Student: The target is an NADP-dependent oxidoreductase domain-containing protein from Agaricomycotina, with this sequence: MPIHISVTLNTGAEMPTIGLGTWKSAPGEVGQAVAFALKEAGYRHIDTAYAYRNEKEVGQGIKDSGIPRNEIFLTTKLPNTHHGAVQAALDESLANLGTDYLDLCKDASGKADKSLDWLNAWKQMEKIYETQRDKVKAIGISNFSVEFLERLLKEAKVVPAVNQIELHPQVPAQLLS

The starting design is a 68-residue minibinder: MSKESAGKISNTLVLVRDKKTGKLKMIIGGEEIDVDSLSDADDEEAKELKKLAKKYQKAYDKYLEENQ

A model of the two together, with the target as the first chain:
């Protein structure tokens, strides 16, 4: 039975709030983990990244699950790259994942101190989103601090659909019980 | 990450701005957290999370009209 806990994004799309991250899966294991999560464990959100170098295996796992693509919320993260490279990374991720579109594409470049390259990456992502809605249904950010979000919003034409932040140990575990 | 059984995004905070209300939704471990309810009988970490949420909310509020 699919897990149906979701949140509505600023695009109107429903994003399942429980998902499988694919970081640091042992070589050869991620495809089976994805297929199991979808088919047996009821997951409907898969969260991966270009930089994990496992998107082909993730794509195969989705295919092996037998779950229709349109029932899966698929998120990837594009690398912090310089001029023109965000489009190339998107094209490669789509090919490796074996899909025509992403439900959410996240910019993970917000940790770059004093570099304006992170803003350039967001502007490339905005252009992709505005001109290629058939390939990218939503764009978001990952690990943007309050300060970096403020700087992004001064320049942004598109409000990020999500900001996903790794928590520090000071977040109480009892909030998660 | 896959060595643990489930919920691999459980150590993350997901922030989503509700377009209609302008309010920031906070999701931890797959569950939406009511930030305003954190102040009752809460510890110091809950207070810090509430402060963080307010800072993010303020950032969105400052630039709201630019992202209509």
């Amino acid at each position: 039975m699919p897990i149906h806990i979701s949140v509505t994004l600023n695009t109107g799309a429903e994003m399942p709030t429980i998902g499988l991250g694919t970081w640091k899966s042992a070589p050869g294991e991620v495809g089976q983990a994805v297929a199991f999560a979808l088919k047996e464990a009821g997951y409907r959100h898969i969260d991966t990244a270009y930089a994990y170098r496992n998107e082909k295996e993730v794509g195969q796992g989705i295919k092996d699950s037998g779950i229709p693509r349109n029932e899966i919320f698929l998120t990837t993260k594009l690398p912090n790259t310089h001029h023109g490279a965000v489009q190339a990374a998107l094209d490669e991720s789509l090919a490796n994942l074996g899909t025509d579109y992403l439900d959410l594409c996240k910019d993970a470049s917000g940790k770059a101190d004093k570099s304006l390259d992170w803003l350039n990456a967001w502007k490339q992502m905005e252009k992709i989103y505005e001109t290629q809605r058939d390939k990218v249904k939503a764009i978001g950010i990952s690990n943007f601090s309050v300060e970096f979000l403020e700087r992004l919003l001064k320049e942004a034409k598109v409000v990020p659909a999500v900001n996903q932040i790794e928590l520090h140990p000071q977040v109480p575990a009892q909030l998660l019980s | 990450m896959s060595k643990e059984s489930a919920g691999k995004i459980s150590n993350t905070l997901v922030l989503v701005r509700d377009k209609k209300t302008g309010k920031l939704k906070m999701i931890i471990g797959g569950e939406e957290i009511d930030v305003d309810s954190l102040s009752d009988a809460d510890d110091e970490e809950a207070k810090e999370l509430k402060k963080l949420a307010k800072k993010y909310q303020k950032a969105y509020d400052k630039y709201l009209e630019e992202n209509q």

How does it sit on the target?

Tutor: Every structure and binding outcome here comes from computation, not experiment. The binder's first strand pairs with a target strand, Leu13 and Leu15 forming backbone hydrogen bonds to target Ile165 and Asn163. Binder Val16 and Ile27 cover the area around target Val7, while the binder's helix lays Tyr56, Tyr60 and Tyr63 along the target helix spanning Val146 to Lys154. This is our reference until a better design replaces it.

Student: What do G7Q, V16M and K55F do together?

Tutor: Predicted affinity decreases sharply, and the binder can no longer be placed reliably. In the reference, Gly7 hydrogen-bonds through its backbone to target Tyr43, Val16 nestles among target Val7, Leu9 and Val162, and Lys55 meets target Val146. Larger side chains may crowd these sites, but no single change can be blamed.

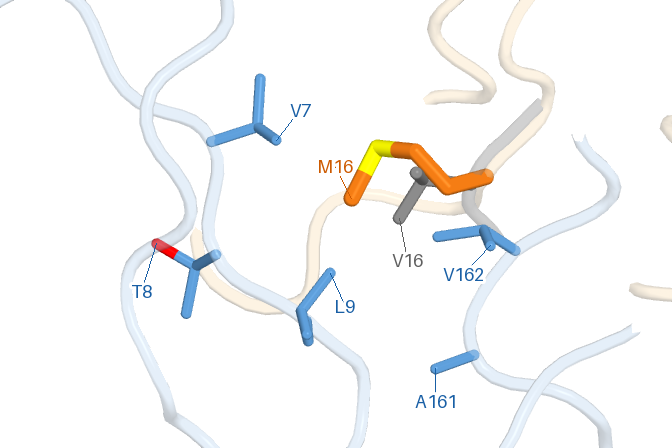
V16M is shown near target Val7, Leu9 and Val162, with the old side chain gray, the new one orange and target residues blue. Here and below, any dashes link polar atoms that lie close in one sampled model; the text goes by what most predictions agree on, which may be fewer bonds.

Student: What about A6F alone?

Tutor: It is expected to reduce affinity. Binder Ala6, in a loop, has no stable partner, whereas Phe6 reaches target Gly21. However, Gly7 loses its bond to target Tyr43, and contacts with target Gln170 and Pro172 drop away, which may outweigh the gain.

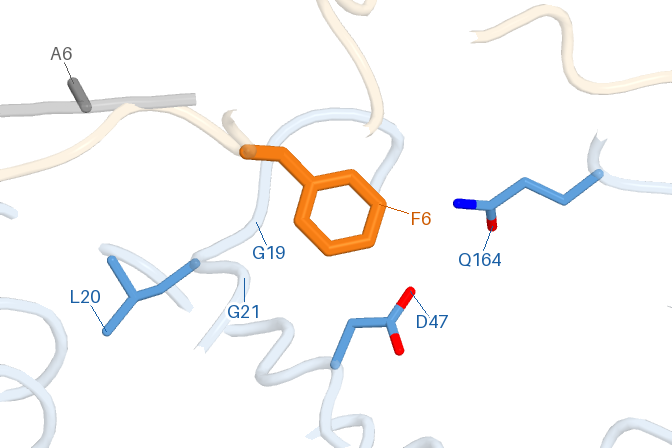
A6F is shown near target Gly19, Leu20 and Gly21, with the old binder laid onto the new pose.

Student: And L49F, in the helix?

Tutor: The modelled interface deteriorates. Leu49 only grazes target Leu175, while Phe49 lies against target Leu167, Pro172 and Leu175. Meanwhile, binder Thr12 and Val14 lose contact with target Gln164 and Val162, so accommodating the ring may disturb the paired strands.

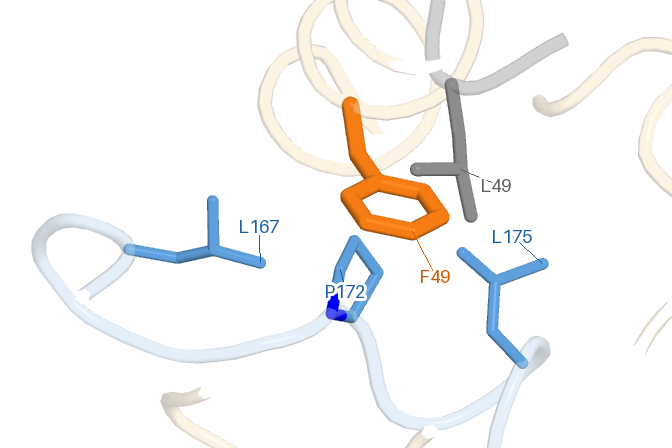
L49F is shown with target Leu167, Pro172 and Leu175.

Student: How does a design with K25E, I27W and Y63V fare?

Tutor: It is predicted to be highly deleterious, and no trustworthy binding arrangement emerges. Tryptophan may be too large where Ile27 meets target Val7 and Thr17, and valine too short to replace Tyr63 against target Glu150, Leu153 and Lys154. Binder Lys25 has only marginal contact, but its charge reversal could also matter.

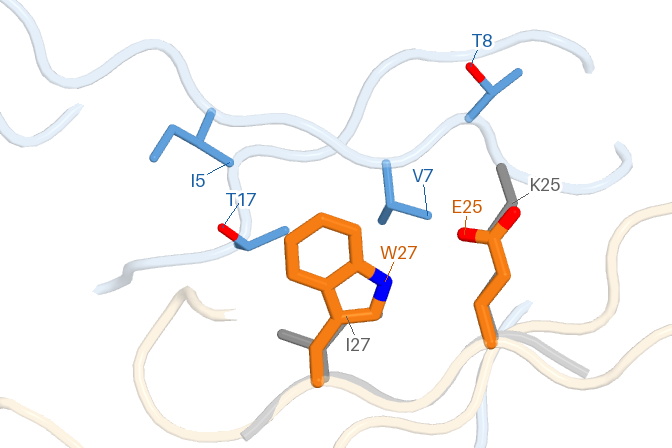
I27W and K25E are shown with target Ile5, Val7, Thr8 and Thr17.

Student: What happens with I9M?

Tutor: Predicted affinity increases, and this design becomes the reference. Ile9 simply rests against target Gly19. Met9 keeps that contact, adds a backbone hydrogen bond to it and reaches target Asp47, although Gly7 gives up target Tyr43. A flexible, unbranched side chain probably lets the loop settle where the backbones can pair.

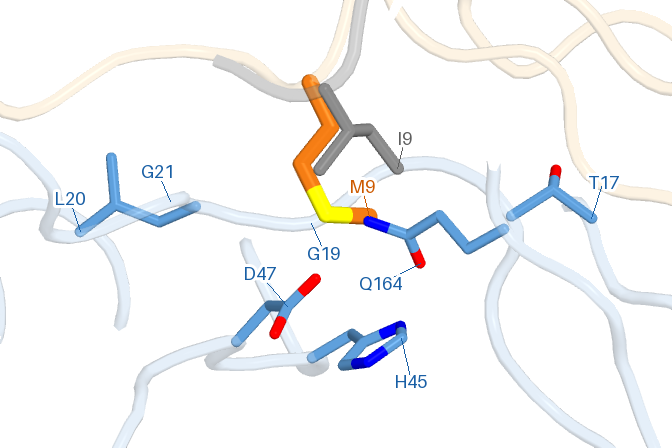
I9M is shown with target Gly19, Leu20, Gly21 and Asp47.

Student: What if S5D, A6F and G7D are added?

Tutor: The combination is predicted to be harmful. Phe6 finds target Leu20 and Phe36, but Ser5's contact with target Lys24 and Gly7's backbone bond to target Gly21, both present in the new reference, disappear. Neither aspartate gains a lasting partner, and the loop may need glycine's compactness and flexibility.

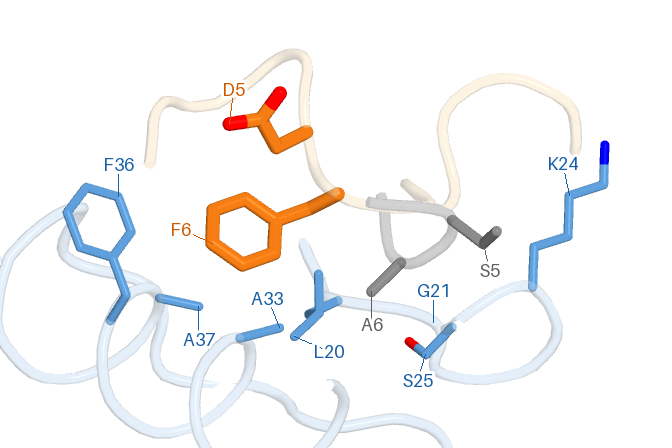
A6F and S5D are shown with target Leu20, Lys24 and Phe36.

Student: And L15F, in the first strand?

Tutor: It is expected to reduce affinity greatly. Phe15 retains the backbone bond to target Asn163 and even adds contact with target Ile165, while binder Leu64 parts from target Val159. The ring may be awkward to accommodate, but the contacts do not explain so large a drop.

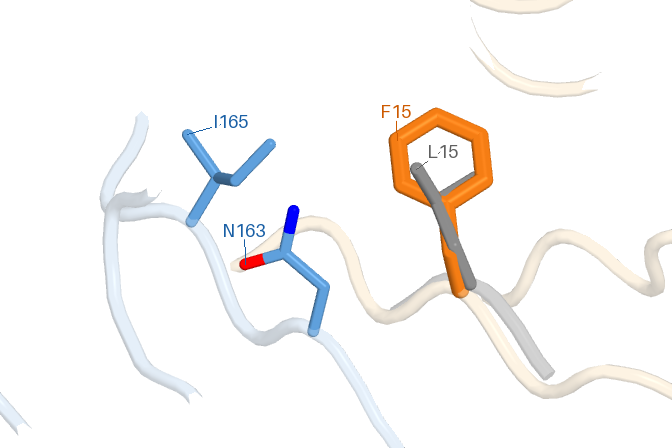
L15F is shown with target Asn163 and Ile165.

Student: How does L49F behave with Met9 present?

Tutor: Predicted affinity decreases again. Where leucine has no steady partner, Phe49 engages target Leu167, Pro172 and Leu175, but binder Val14 loses target Val162 and Gln164. In both backgrounds, extra contact here seems to come at the strand's expense.

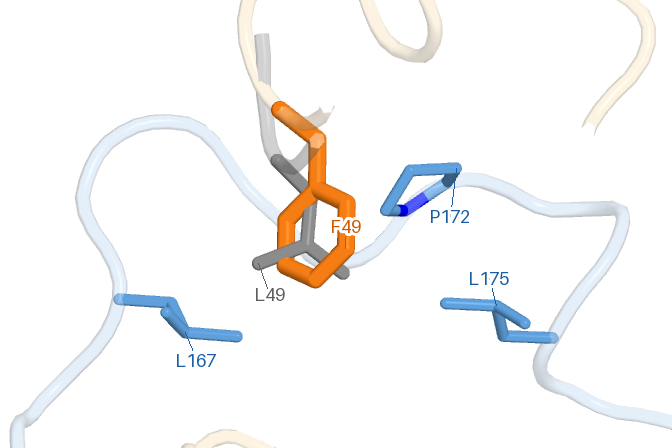
L49F is shown beside target Leu167, Pro172 and Leu175.

Student: What about M1Q, A6F and K8R?

Tutor: Together they are predicted to be neutral, so the reference stands. Gln1 lacks Met1's contact with target Phe36, Phe6 leans on target Ala33, which alanine only brushes, and Arg8 meets target Ile18 as lysine does. Gains and losses may cancel.

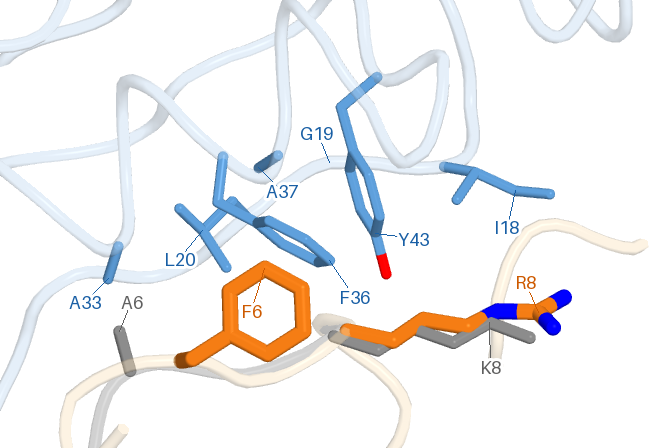
A6F and K8R are shown with target Ile18, Ala33 and Phe36.

Student: What comes of L13S, L52R and L64F?

Tutor: The modelled interface deteriorates, and the binder shifts. Ser13 keeps the backbone bond to target Ile165 but loses leucine's hydrophobic packing against it. Arg52 gains a hydrogen bond to the backbone of target Glu166, and Phe64 touches target Val159 as leucine does. Lost strand packing is a plausible cause, though the changes are not separated.

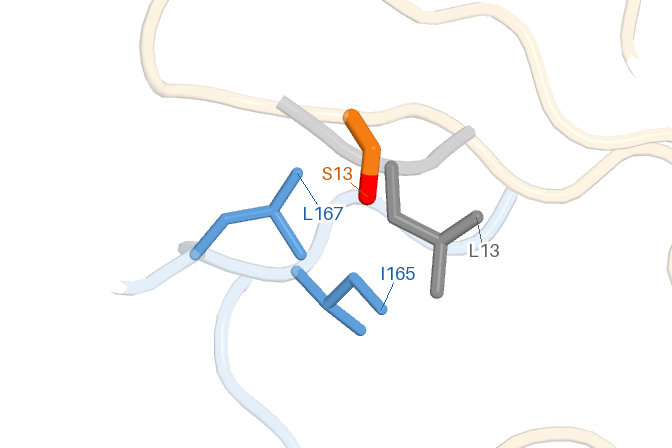
L13S is shown with target Ile165 and Leu167.

Student: And K8R by itself?

Tutor: It is predicted to be harmless but no real help, and is not kept. Arg8 preserves the contact with target Ile18 and extends to target Tyr43. Either long, positively charged side chain seems to serve.

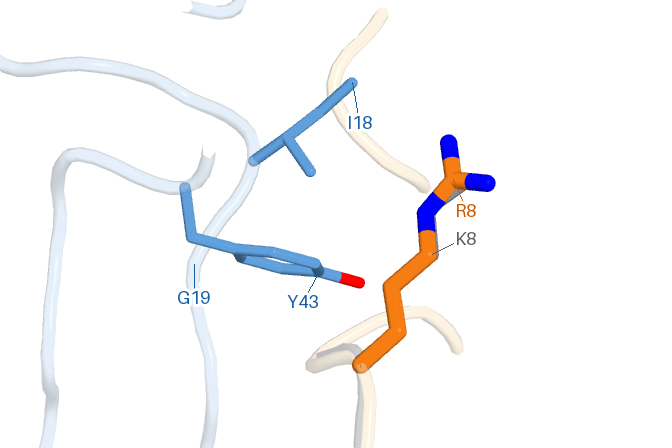
K8R is shown with target Ile18, Gly19 and Tyr43.

Student: What does L15V do?

Tutor: Predicted affinity decreases steeply. The backbone bond to target Asn163 survives, but binder Val14 loses target Val162, and Tyr63 trades target Glu150 and Lys154 for Val159. Since both smaller valine and larger phenylalanine fare badly, leucine's shape may help position the binder's strand and helix together.

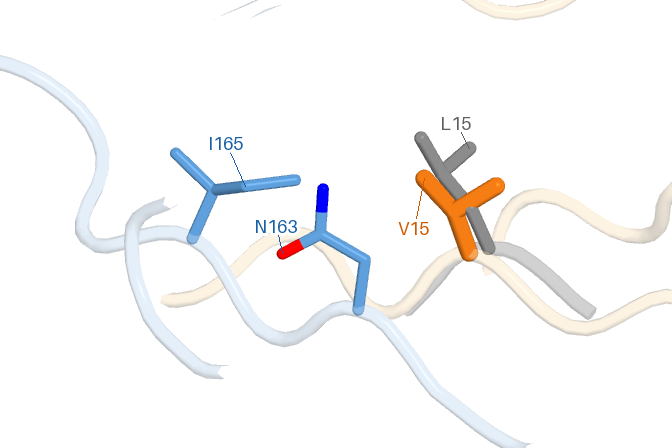
L15V is shown with target Asn163 and Ile165.

Student: How about M1Q, A6F and T12V?

Tutor: They are expected to enhance affinity, and all three join Met9 in the reference. Gln1 again gives up target Phe36, but Phe6 now lies against target Thr22, Ser25 and Ala33 and forms a backbone hydrogen bond with target Trp23. Val12 touches target Gln164 just as threonine does.

The neutral design with M1Q, A6F and K8R suggests that T12V matters, at least in this company. Swapping a hydroxyl for a methyl keeps the strand-friendly branched shape and may help the nearby loop settle, but T12V never appears alone.

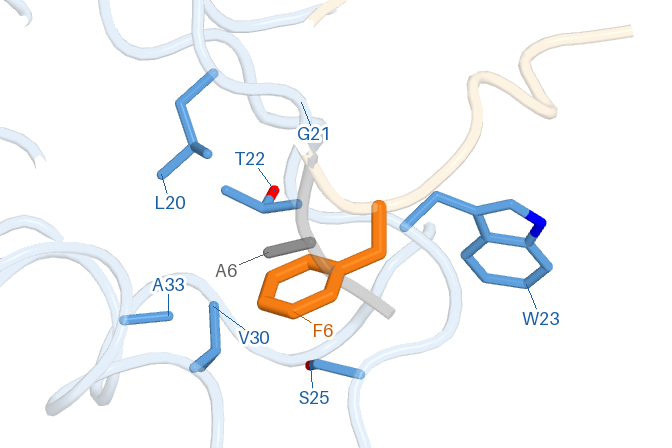
A6F is shown with target Thr22, Trp23, Ser25 and Ala33.

Student: What follows from F6L, K8R and L64Y?

Tutor: Predicted affinity is about unchanged, and the reference stays. Leu6 keeps the backbone bond to target Trp23 and touches target Lys24 and Ala33, suggesting that a ring is not essential. Arg8 remains beside target Ile18, while Tyr64 largely loses leucine's contact with target Leu153 and Val159. New hydrogen bonds from binder Ser2 and Glu4 may compensate.

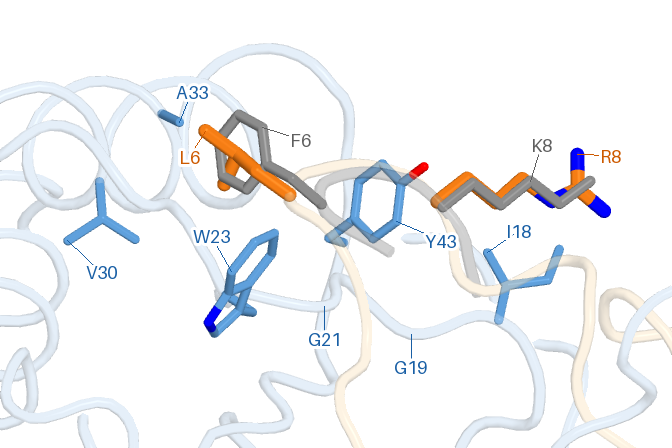
F6L and K8R are shown with target Ile18, Trp23 and Ala33.

Student: And F6E, K19R and E45L?

Tutor: This set is predicted to be severely harmful, leaving the binder's position uncertain. Glutamate would put a charge where Phe6 sits against target Thr22 and Ala33, which may be costly. Yet Lys19 contacts target Asn10, and Glu45 lies along target Gln170 to Pro172, so those replacements may share the blame.

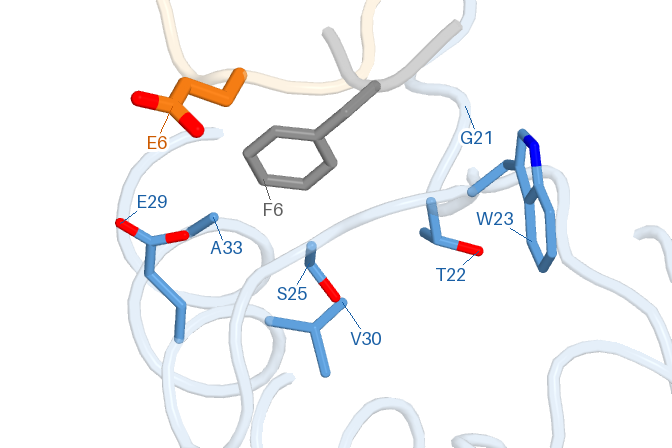
F6E is shown near target Thr22, Trp23 and Ala33, with the variant laid onto the earlier design's pose.

Student: What about K3L, E32I and A59V?

Tutor: The modelled interface deteriorates, although each new side chain gains contact. Leu3 reaches target Leu20, Thr22, Ser25 and Ala33, Ile32 meets target Ile5 and Thr17, and Val59 adds target Leu149. But the binder moves, Phe6 loses target Ser25 and Ala33, and Met9 loses its backbone bond to target Gly19. Leu3 appears to compete with Phe6 for the same patch.

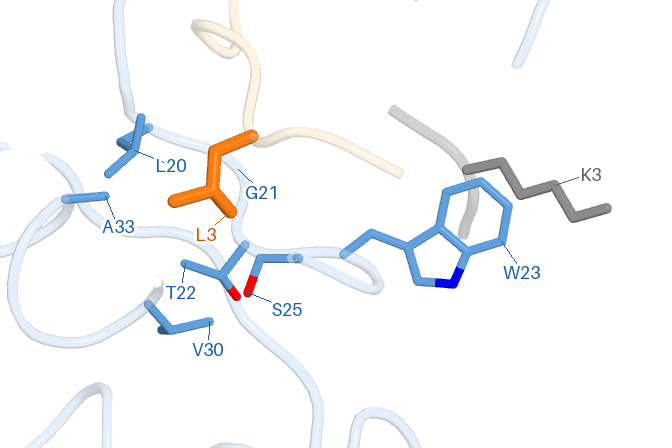
K3L is shown near target Leu20, Thr22, Ser25 and Ala33, with the old binder laid onto the new pose.

Student: Which design is best overall?

Tutor: The one carrying M1Q, A6F, I9M and T12V, whose interface is confidently modelled and whose predicted affinity is far above that of the start: QSKESFGKMSNVLVLVRDKKTGKLKMIIGGEEIDVDSLSDADDEEAKELKKLAKKYQKAYDKYLEENQ

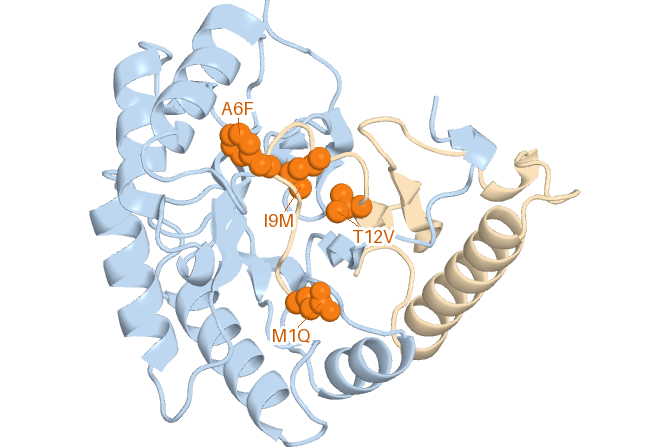
The whole final complex is shown with the target pale blue, the binder pale orange and side chains that differ from the start as orange spheres.

Student: So what does this target want from a binder?

Tutor: The predictions favor a hydrophobic strand, binder Val12 to Val16, running along target Val162 to Leu167. Binder position 15 prefers leucine to phenylalanine or valine, and position 13 probably needs nonpolar bulk. They also favor a loop whose backbone pairs with target Gly19, Gly21 and Trp23, using methionine at binder position 9, glycine at 7, and lysine or arginine at 8. Phenylalanine or leucine suits position 6 once Met9 and Val12 are present, although A6F alone is predicted to harm the starting design.

Around this core, the best model keeps Ile27 against target Val7 and Thr17, Glu45 beside target Pro172, and Tyr56, Tyr60 and Tyr63 along the target helix, though none is examined singly. The predictions argue against phenylalanine at binder position 49 and, less directly, against acidic residues at 5 to 7 or a competing hydrophobic residue at 3. They tend to disfavor added contact when it comes at the cost of the strand's packing or the loop's backbone pairing.